Student: This site on a TIR domain-containing protein from Streptomyces mixes greasy side chains with charged and polar ones, many on loops. How does a 67-residue minibinder cover the former without burying the latter unpaired?

The target: MSRPRVFISFQIKDSWAREFFLEGVREIPGDFEIVDHSIRYPFDSGWKDKCRPRIADTHGTVVLVGATTFASAPVSWEIQQTLLQGNELIGIQVQDGEIYRIPDNLSRRNVMRWDFVRLSSLISAWV

The starting binder: MSEAERFLRRIEEVIERLKRRGDPEGAEDFRDFAAEFRAVEEVLGEGYGLDEYKRAFEEMKRSYLRR

Backbone model:
Amino acid sequence: MSRPRVFISFQIKDSWAREFFLEGVREIPGDFEIVDHSIRYPFDSGWKDKCRPRIADTHGTVVLVGATTFASAPVSWEIQQTLLQGNELIGIQVQDGEIYRIPDNLSRRNVMRWDFVRLSSLISAWV
Amino acid sequence: MSEAERFLRRIEEVIERLKRRGDPEGAEDFRDFAAEFRAVEEVLGEGYGLDEYKRAFEEMKRSYLRR
Repeated sequence: MSRPRVFISFQIKDSWAREFFLEGVREIPGDFEIVDHSIRYPFDSGWKDKCRPRIADTHGTVVLVGATTFASAPVSWEIQQTLLQGNELIGIQVQDGEIYRIPDNLSRRNVMRWDFVRLSSLISAWV
Repeated sequence: MSEAERFLRRIEEVIERLKRRGDPEGAEDFRDFAAEFRAVEEVLGEGYGLDEYKRAFEEMKRSYLRR
């Protein structure tokens, strides 16, 4: 059984959401596992050259949509690389009770709220 | 001048330093970083997350100005 390789795209201020995602995935019953290929903000010099092959080596990208994610050039770039590779996309509205503006290159059809049962189903199908 | 405005000026100084040493890609990365912080301030309030952004800035600066 293959493990999905996932890129996690997020802003500095939403690092809590990345931790919440990783914790929630670990709590899913069964053999659902991911290989986390996320990069951390702040980046090293030349980060795009390092990031491009990481995204290419993933099955898809999970975008964590916080209040200002729509304005993040790095997040938009990571989404664009995912699209160019033909890889999968899921966006997650990270704050219950909020509907934040999403990056212009992220389709609303790919955006959901926290639902780890549904996430595991969707991400498992990426493989 | 507010602490957030002083911080943005420090980012601009690094941008200019990177341009002078011939690293326009590095300068662009710091411009994007500043723009993100400005968007955070516009949406969430002046100085929101400033300490976290300052720490990120120092880490980035170390990487880009290592030479």

Tutor: It begins by presenting two helices. Helix 2 lies against the target's Gln11, Lys13, Ala67, Thr68 and Ala73, and helix 3 against its Ile12, Pro42, Asp44 and Ser45. Every structure and outcome here is computed rather than measured. Each mutant is built on, and compared with, the best design so far, the incumbent.

Student: True or false: V40L+L44M+E52G is predicted to bind less tightly than the incumbent.

Tutor: True. In the starting binder, Val40 and Leu44 on helix 2 flank the target's Lys13, and Glu52 on helix 3 touches its Ile12. The mutant has no reliable placement. Longer side chains may crowd the site, or glycine may loosen the helix; no single mutation can be blamed.

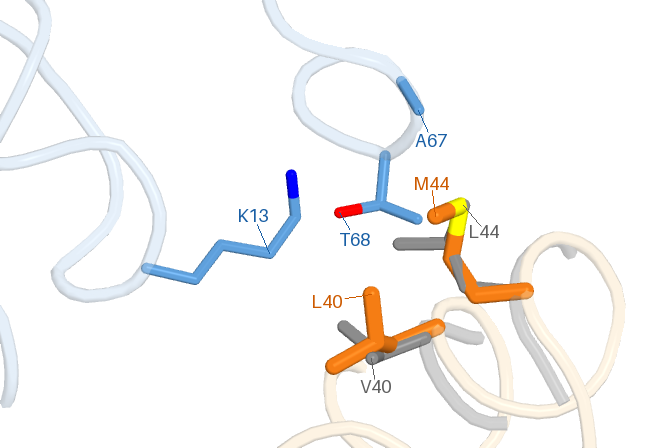
V40L+L44M near target Lys13, Ala67 and Thr68, with old side chains gray, new ones orange and target residues blue. Each close-up shows one of several predicted models, with close polar atoms joined by dashes; some don't hold up in repeat predictions, and the text doesn't count them.

Student: Does F33G, in helix 2, improve predicted recognition of the target?

Tutor: No, it worsens greatly. The binder's Phe33 only grazes the target's Ile12, yet with glycine no convincing complex forms. The ring probably supports the binder's own fold.

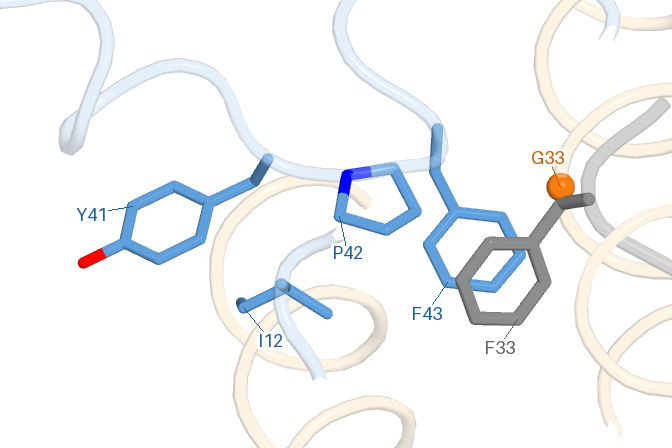
F33G near target Ile12, Tyr41, Pro42 and Phe43.

Student: Does E59D, in helix 3, improve predicted binding?

Tutor: No, it's roughly neutral. Neither acid keeps a lasting contact with the target, so shortening the side chain seems to change little. Glu59 stays for now.

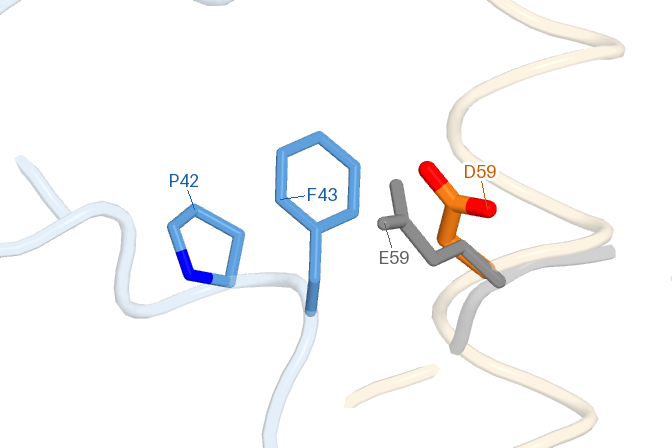
E59D near target Pro42 and Phe43.

Student: Is E59H expected to be an improvement over the incumbent?

Tutor: Yes, and it carries forward. Where glutamate was idle, His59 rests on the target's Pro42 and hydrogen-bonds to its Asp44. A ring that can donate a hydrogen bond plausibly suits this acidic loop better than another acid. The binder's Leu44 also picks up target Thr68.

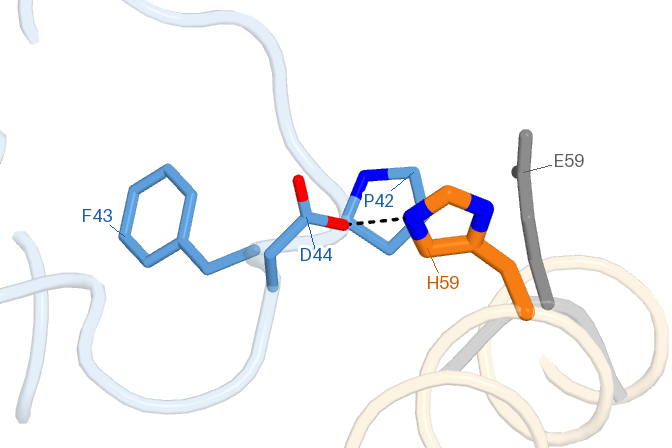
E59H near target Pro42, Phe43 and Asp44.

Student: Next door, does M60L make a stronger or weaker binder in the prediction?

Tutor: Much weaker. The binder's Met60 just brushes target Pro42 and Phe43, but the leucine mutant finds no dependable pose. Such light contacts don't explain that; perhaps branched leucine cannot fit where flexible methionine does.

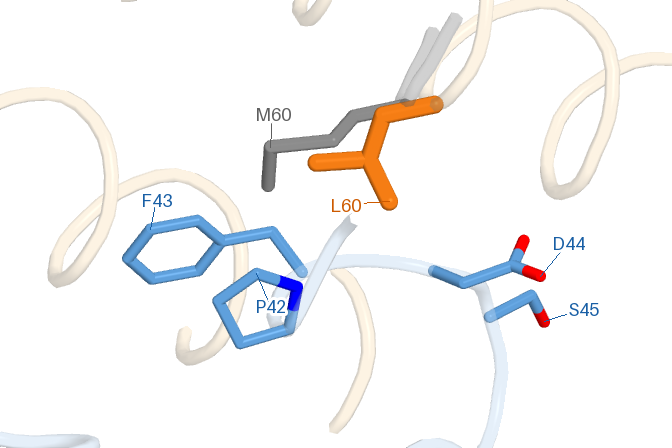
M60L near target Pro42, Phe43, Asp44 and Ser45.

Student: True or false: G49Y, in helix 3, is predicted to bind less tightly than the incumbent.

Tutor: False; it binds more tightly in the model and becomes the incumbent. Glycine offered the target nothing, whereas Tyr49 lies against target Lys13, though the binder's Leu44 leaves target Ala67. Lysine's hydrocarbon stem makes a good partner for an aromatic ring, and replacing glycine may also steady the helix.

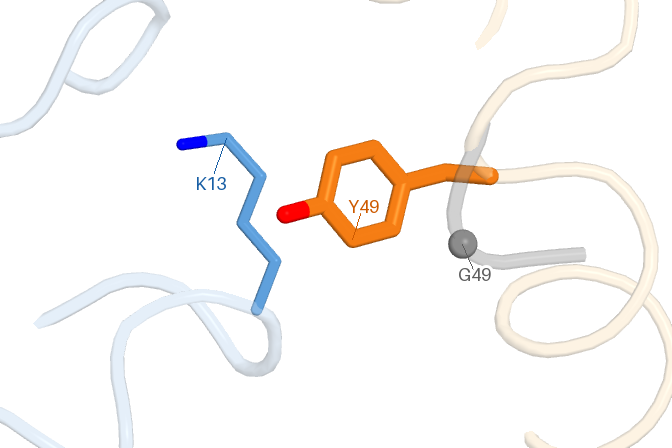
G49Y near target Lys13.

Student: Does H59R improve predicted recognition?

Tutor: No, it worsens. In the incumbent, His59 touches target Phe43 and hydrogen-bonds to target Asp44. Arg59 reaches Pro42 instead and forms no salt bridge, while helix 2 loses contacts with target Thr68, Phe70 and Ser72. Histidine's geometry apparently matters more than a positive charge.

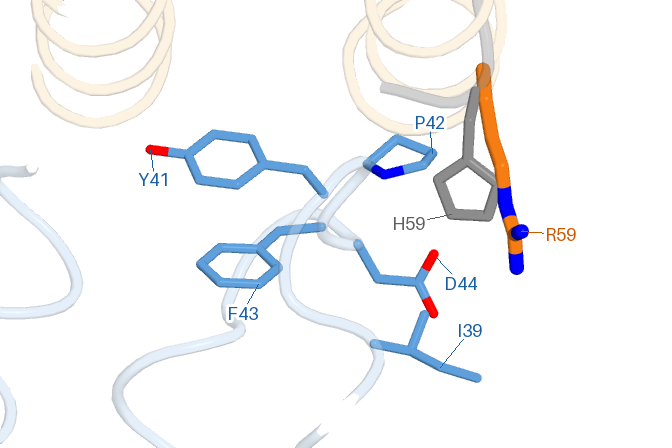
H59R near target Ile39, Tyr41, Pro42, Phe43 and Asp44.

Student: Does E52L, in helix 3, improve predicted binding?

Tutor: Yes, and it is kept. By now the binder's Glu52 has no consistent partner on the target. Leu52 nestles against target Ile12 and Lys13, and the binder's Leu44 regains target Ala67. Leucine likely covers this greasy patch without the cost of stripping water from a charge.

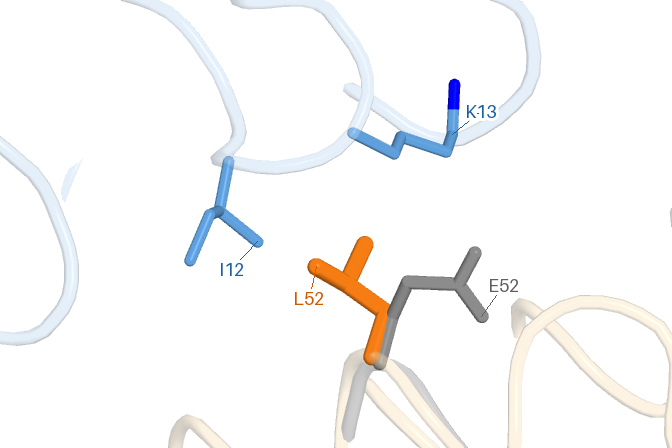
E52L near target Ile12 and Lys13.

Student: Is E36W, in the middle of helix 2, expected to improve on the incumbent?

Tutor: No, it's a large step backward. The binder's Glu36 hydrogen-bonds to target Gln11 and touches Ser72. With tryptophan, the complex cannot be placed with confidence. A bulky ring that cannot accept that hydrogen bond seems ill suited to this polar spot.

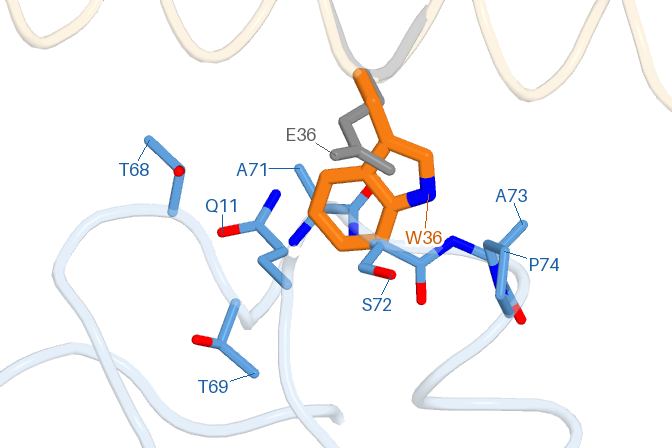
E36W laid onto the earlier design's pose, near target Gln11, Thr68, Ser72 and Ala73.

Student: Is D32E+V43Y+L52I predicted to be stronger or weaker?

Tutor: Weaker, despite new contacts. On helix 2, Glu32 keeps target Ala73 and adds a salt bridge to Lys48, while Tyr43 keeps target Thr68 and adds Phe70. But the binder's Ile52 holds only target Ile12, giving up Lys13, and its Glu36 loses target Ser72. Those losses may outweigh the gains, though the mutations can't be separated.

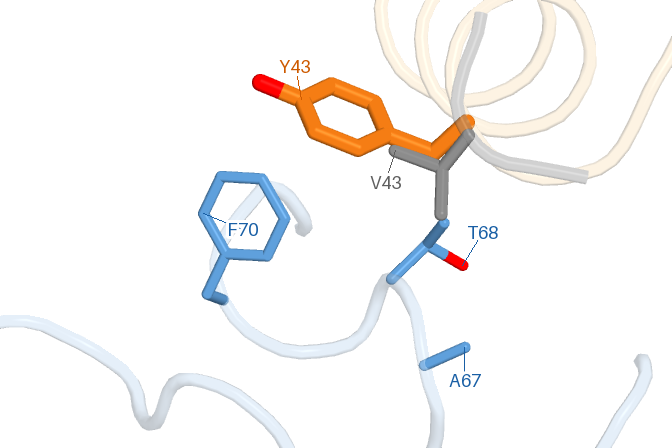
V43Y near target Ala67, Thr68 and Phe70.

Student: True or false: D32F is predicted to bind less tightly than the incumbent.

Tutor: True, far less tightly. The binder's Phe32 sits on target Ala73 just as aspartate did, while its Glu36 slips off target Ser72. The ring may nudge helix 2, but the contacts hardly account for so large a drop.

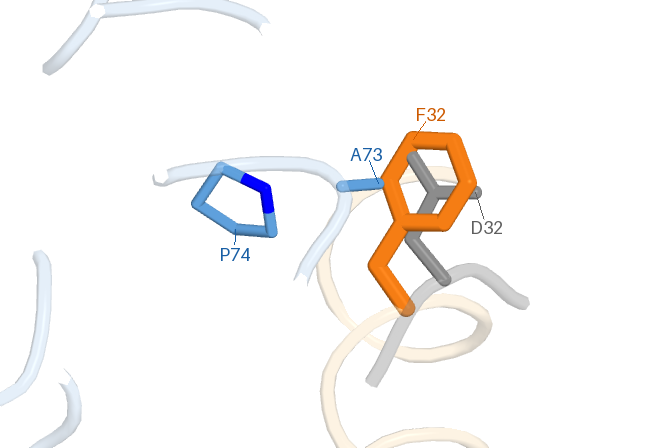
D32F near target Ala73 and Pro74.

Student: Does A39L, in helix 2, improve predicted recognition?

Tutor: No, it worsens sharply. The binder's Ala39 skims target Thr68 and Ala71. Leu39 presses on Thr68 and Phe70, but the binder's Leu44 loses its own hold on Thr68. Leucine may be long enough to prop the helix away.

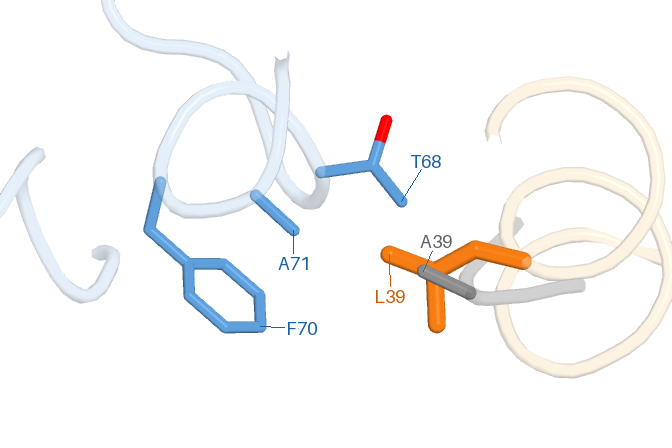
A39L near target Thr68, Phe70 and Ala71.

Student: Does D32Y improve predicted binding?

Tutor: No, it makes it worse, though less severely than phenylalanine. Tyr32 extends from target Ala73 to Pro74, and the binder's Asp29 gains a hydrogen bond to target Trp47. However, the binder's Glu36 and Leu44 lose target Ser72 and Thr68, respectively. Both rings at this position seem to disturb contacts farther along helix 2.

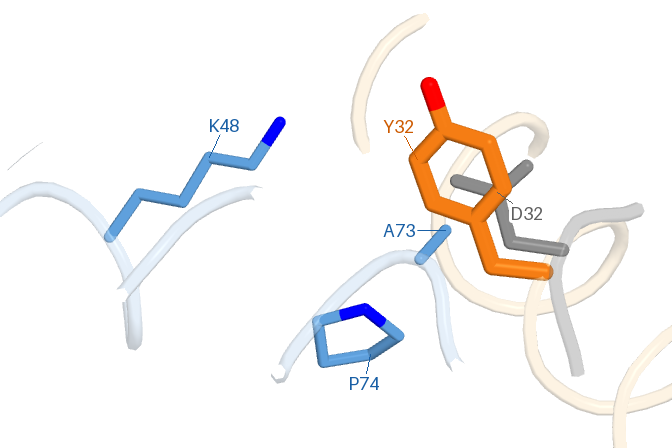
D32Y near target Lys48, Ala73 and Pro74.

Student: Is A39V+E41D+L44E, all in helix 2, an expected improvement over the incumbent?

Tutor: Yes, and all three carry forward. Val39 fits against target Thr68, Phe70 and Ala71, perhaps filling a gap that leucine overfills. Glu44 gives up leucine's contacts with target Ala67 and Thr68 but stays on Lys13, now with a salt bridge. The binder's Asp41, like the glutamate before it, stays clear of the target. Val39 and Glu44 are plausible contributors, but neither is tested alone.

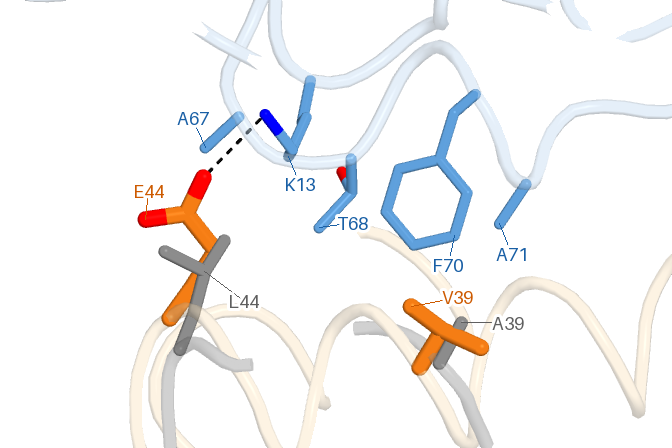
A39V+L44E near target Lys13, Ala67, Thr68, Phe70 and Ala71.

Student: Is V40A predicted to be stronger or weaker?

Tutor: Weaker. The binder's Val40 spans target Lys13 and Thr68, whereas alanine reaches only Lys13. The binder's Glu36 also loses its hydrogen bond to target Gln11, and its Val39 leaves target Phe70. Valine's size and shape seem to seat this stretch of helix.

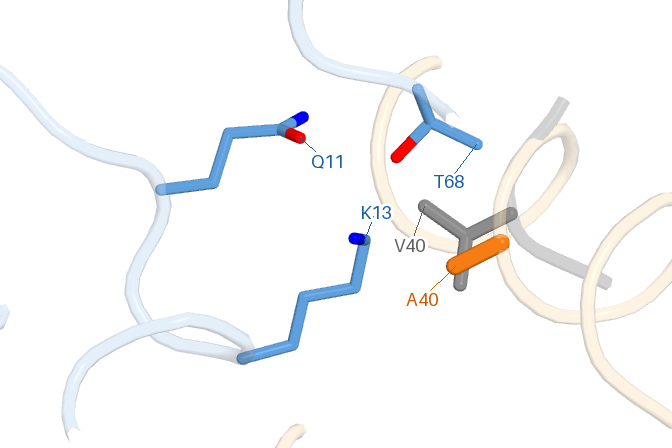
V40A near target Gln11, Lys13 and Thr68.

Student: True or false: E44Y is predicted to bind less tightly than the incumbent.

Tutor: True. The binder's Tyr44 trades the salt bridge to target Lys13 for contact with target Ala67 and a hydrogen bond to its backbone. The whole binder shifts: its Glu36 now pairs with Lys13, its Val40 leaves that lysine, and its Val39 leaves target Thr68. The acid probably helps hold the helix in register.

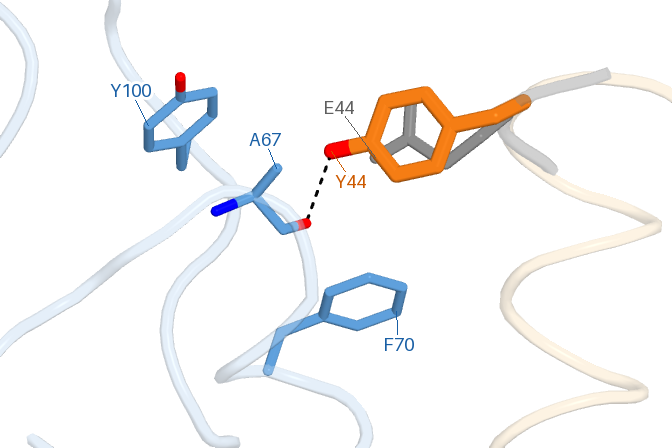
E44Y near target Ala67, Phe70 and Tyr100, with the old binder laid onto the new pose.

Student: Does A56N, in helix 3, improve predicted recognition?

Tutor: No, it is essentially unaffected, so Ala56 stays. Asn56 keeps alanine's contact with target Pro42 and adds Ile12, and the binder's Asp29 forms a salt bridge with target Lys48. An amide against nonpolar side chains may cost about as much as it gains.

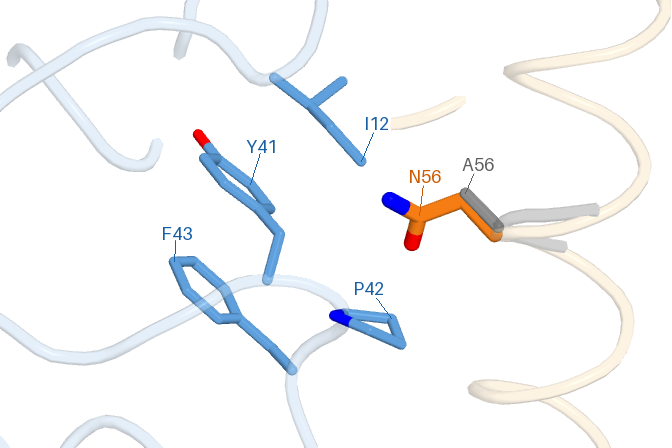
A56N near target Ile12, Tyr41, Pro42 and Phe43.

Student: Does E36M+V43A+E44K, in helix 2, improve predicted binding?

Tutor: No, it makes it far worse, and no trustworthy pose emerges. Methionine cannot reproduce Glu36's hydrogen bond to target Gln11, alanine offers target Thr68 less surface than Val43 did, and lysine puts a like charge where Glu44 paired with target Lys13. Any of these could contribute.

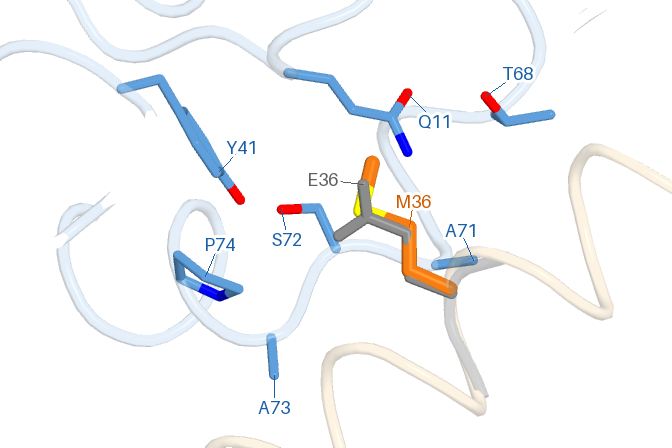
E36M laid onto the earlier design's pose, near target Gln11, Thr68, Ser72 and Ala73.

Student: Is Y53W, in helix 3, expected to improve on the incumbent?

Tutor: No, it's on par, so Tyr53 stays. Tyrosine leans on target Ile12; tryptophan also reaches Gln11 and Lys13, and the binder's Glu36 gains a hydrogen bond to target Ser72. The added contacts bring no clear benefit, perhaps because either ring covers Ile12 adequately.

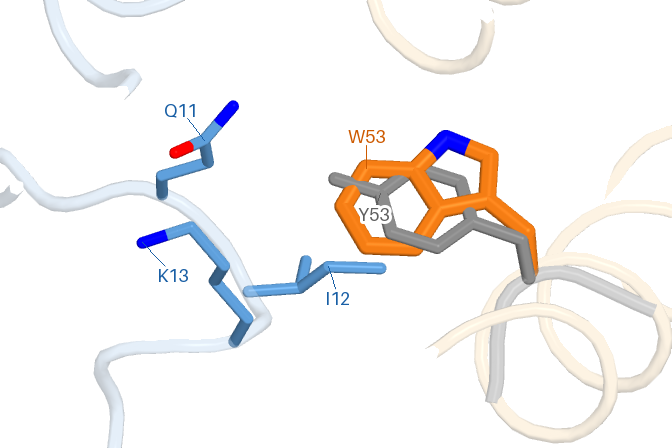
Y53W near target Gln11, Ile12 and Lys13.

Student: Which design comes out best overall?

Tutor: The one carrying A39V+E41D+L44E+G49Y+E52L+E59H. It has a confidently modelled interface and is predicted to bind far better than the start.

Its sequence: MSEAERFLRRIEEVIERLKRRGDPEGAEDFRDFAAEFRVVDEVEGEGYYLDLYKRAFEHMKRSYLRR

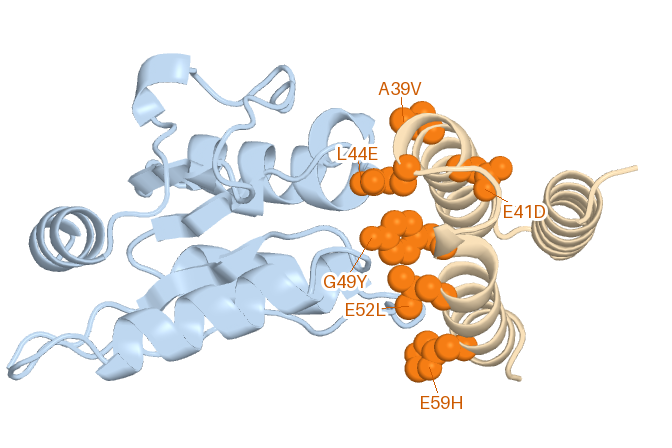
The final complex, with the target pale blue, the binder pale orange and side chains that differ from the start as orange spheres.

Student: So what does this target want from a binder?

Tutor: The predictions favor surrounding the target's Ile12 and the stem of its Lys13 with nonpolar surface, supplied by the binder's Val40, Tyr49, Leu52 and an aromatic ring at 53. They favor compact valines at binder positions 39, 40 and 43 against target Thr68. For the polar groups, they favor well-placed partners: the binder's Glu36 for target Gln11, Glu44 for target Lys13 and His59 for target Asp44, with the binder's Ser63 and Tyr64 along the same target loop. The support for Val39, Val43 and the salt bridge comes partly from combined mutations, so it is less certain.

They also favor keeping the binder's Phe33 and Met60, although both touch the target only lightly. They disfavor aromatic rings at binder positions 32, 36 and 44, leucine at 39, alanine at 40 and arginine at 59, even where the substitution adds contacts.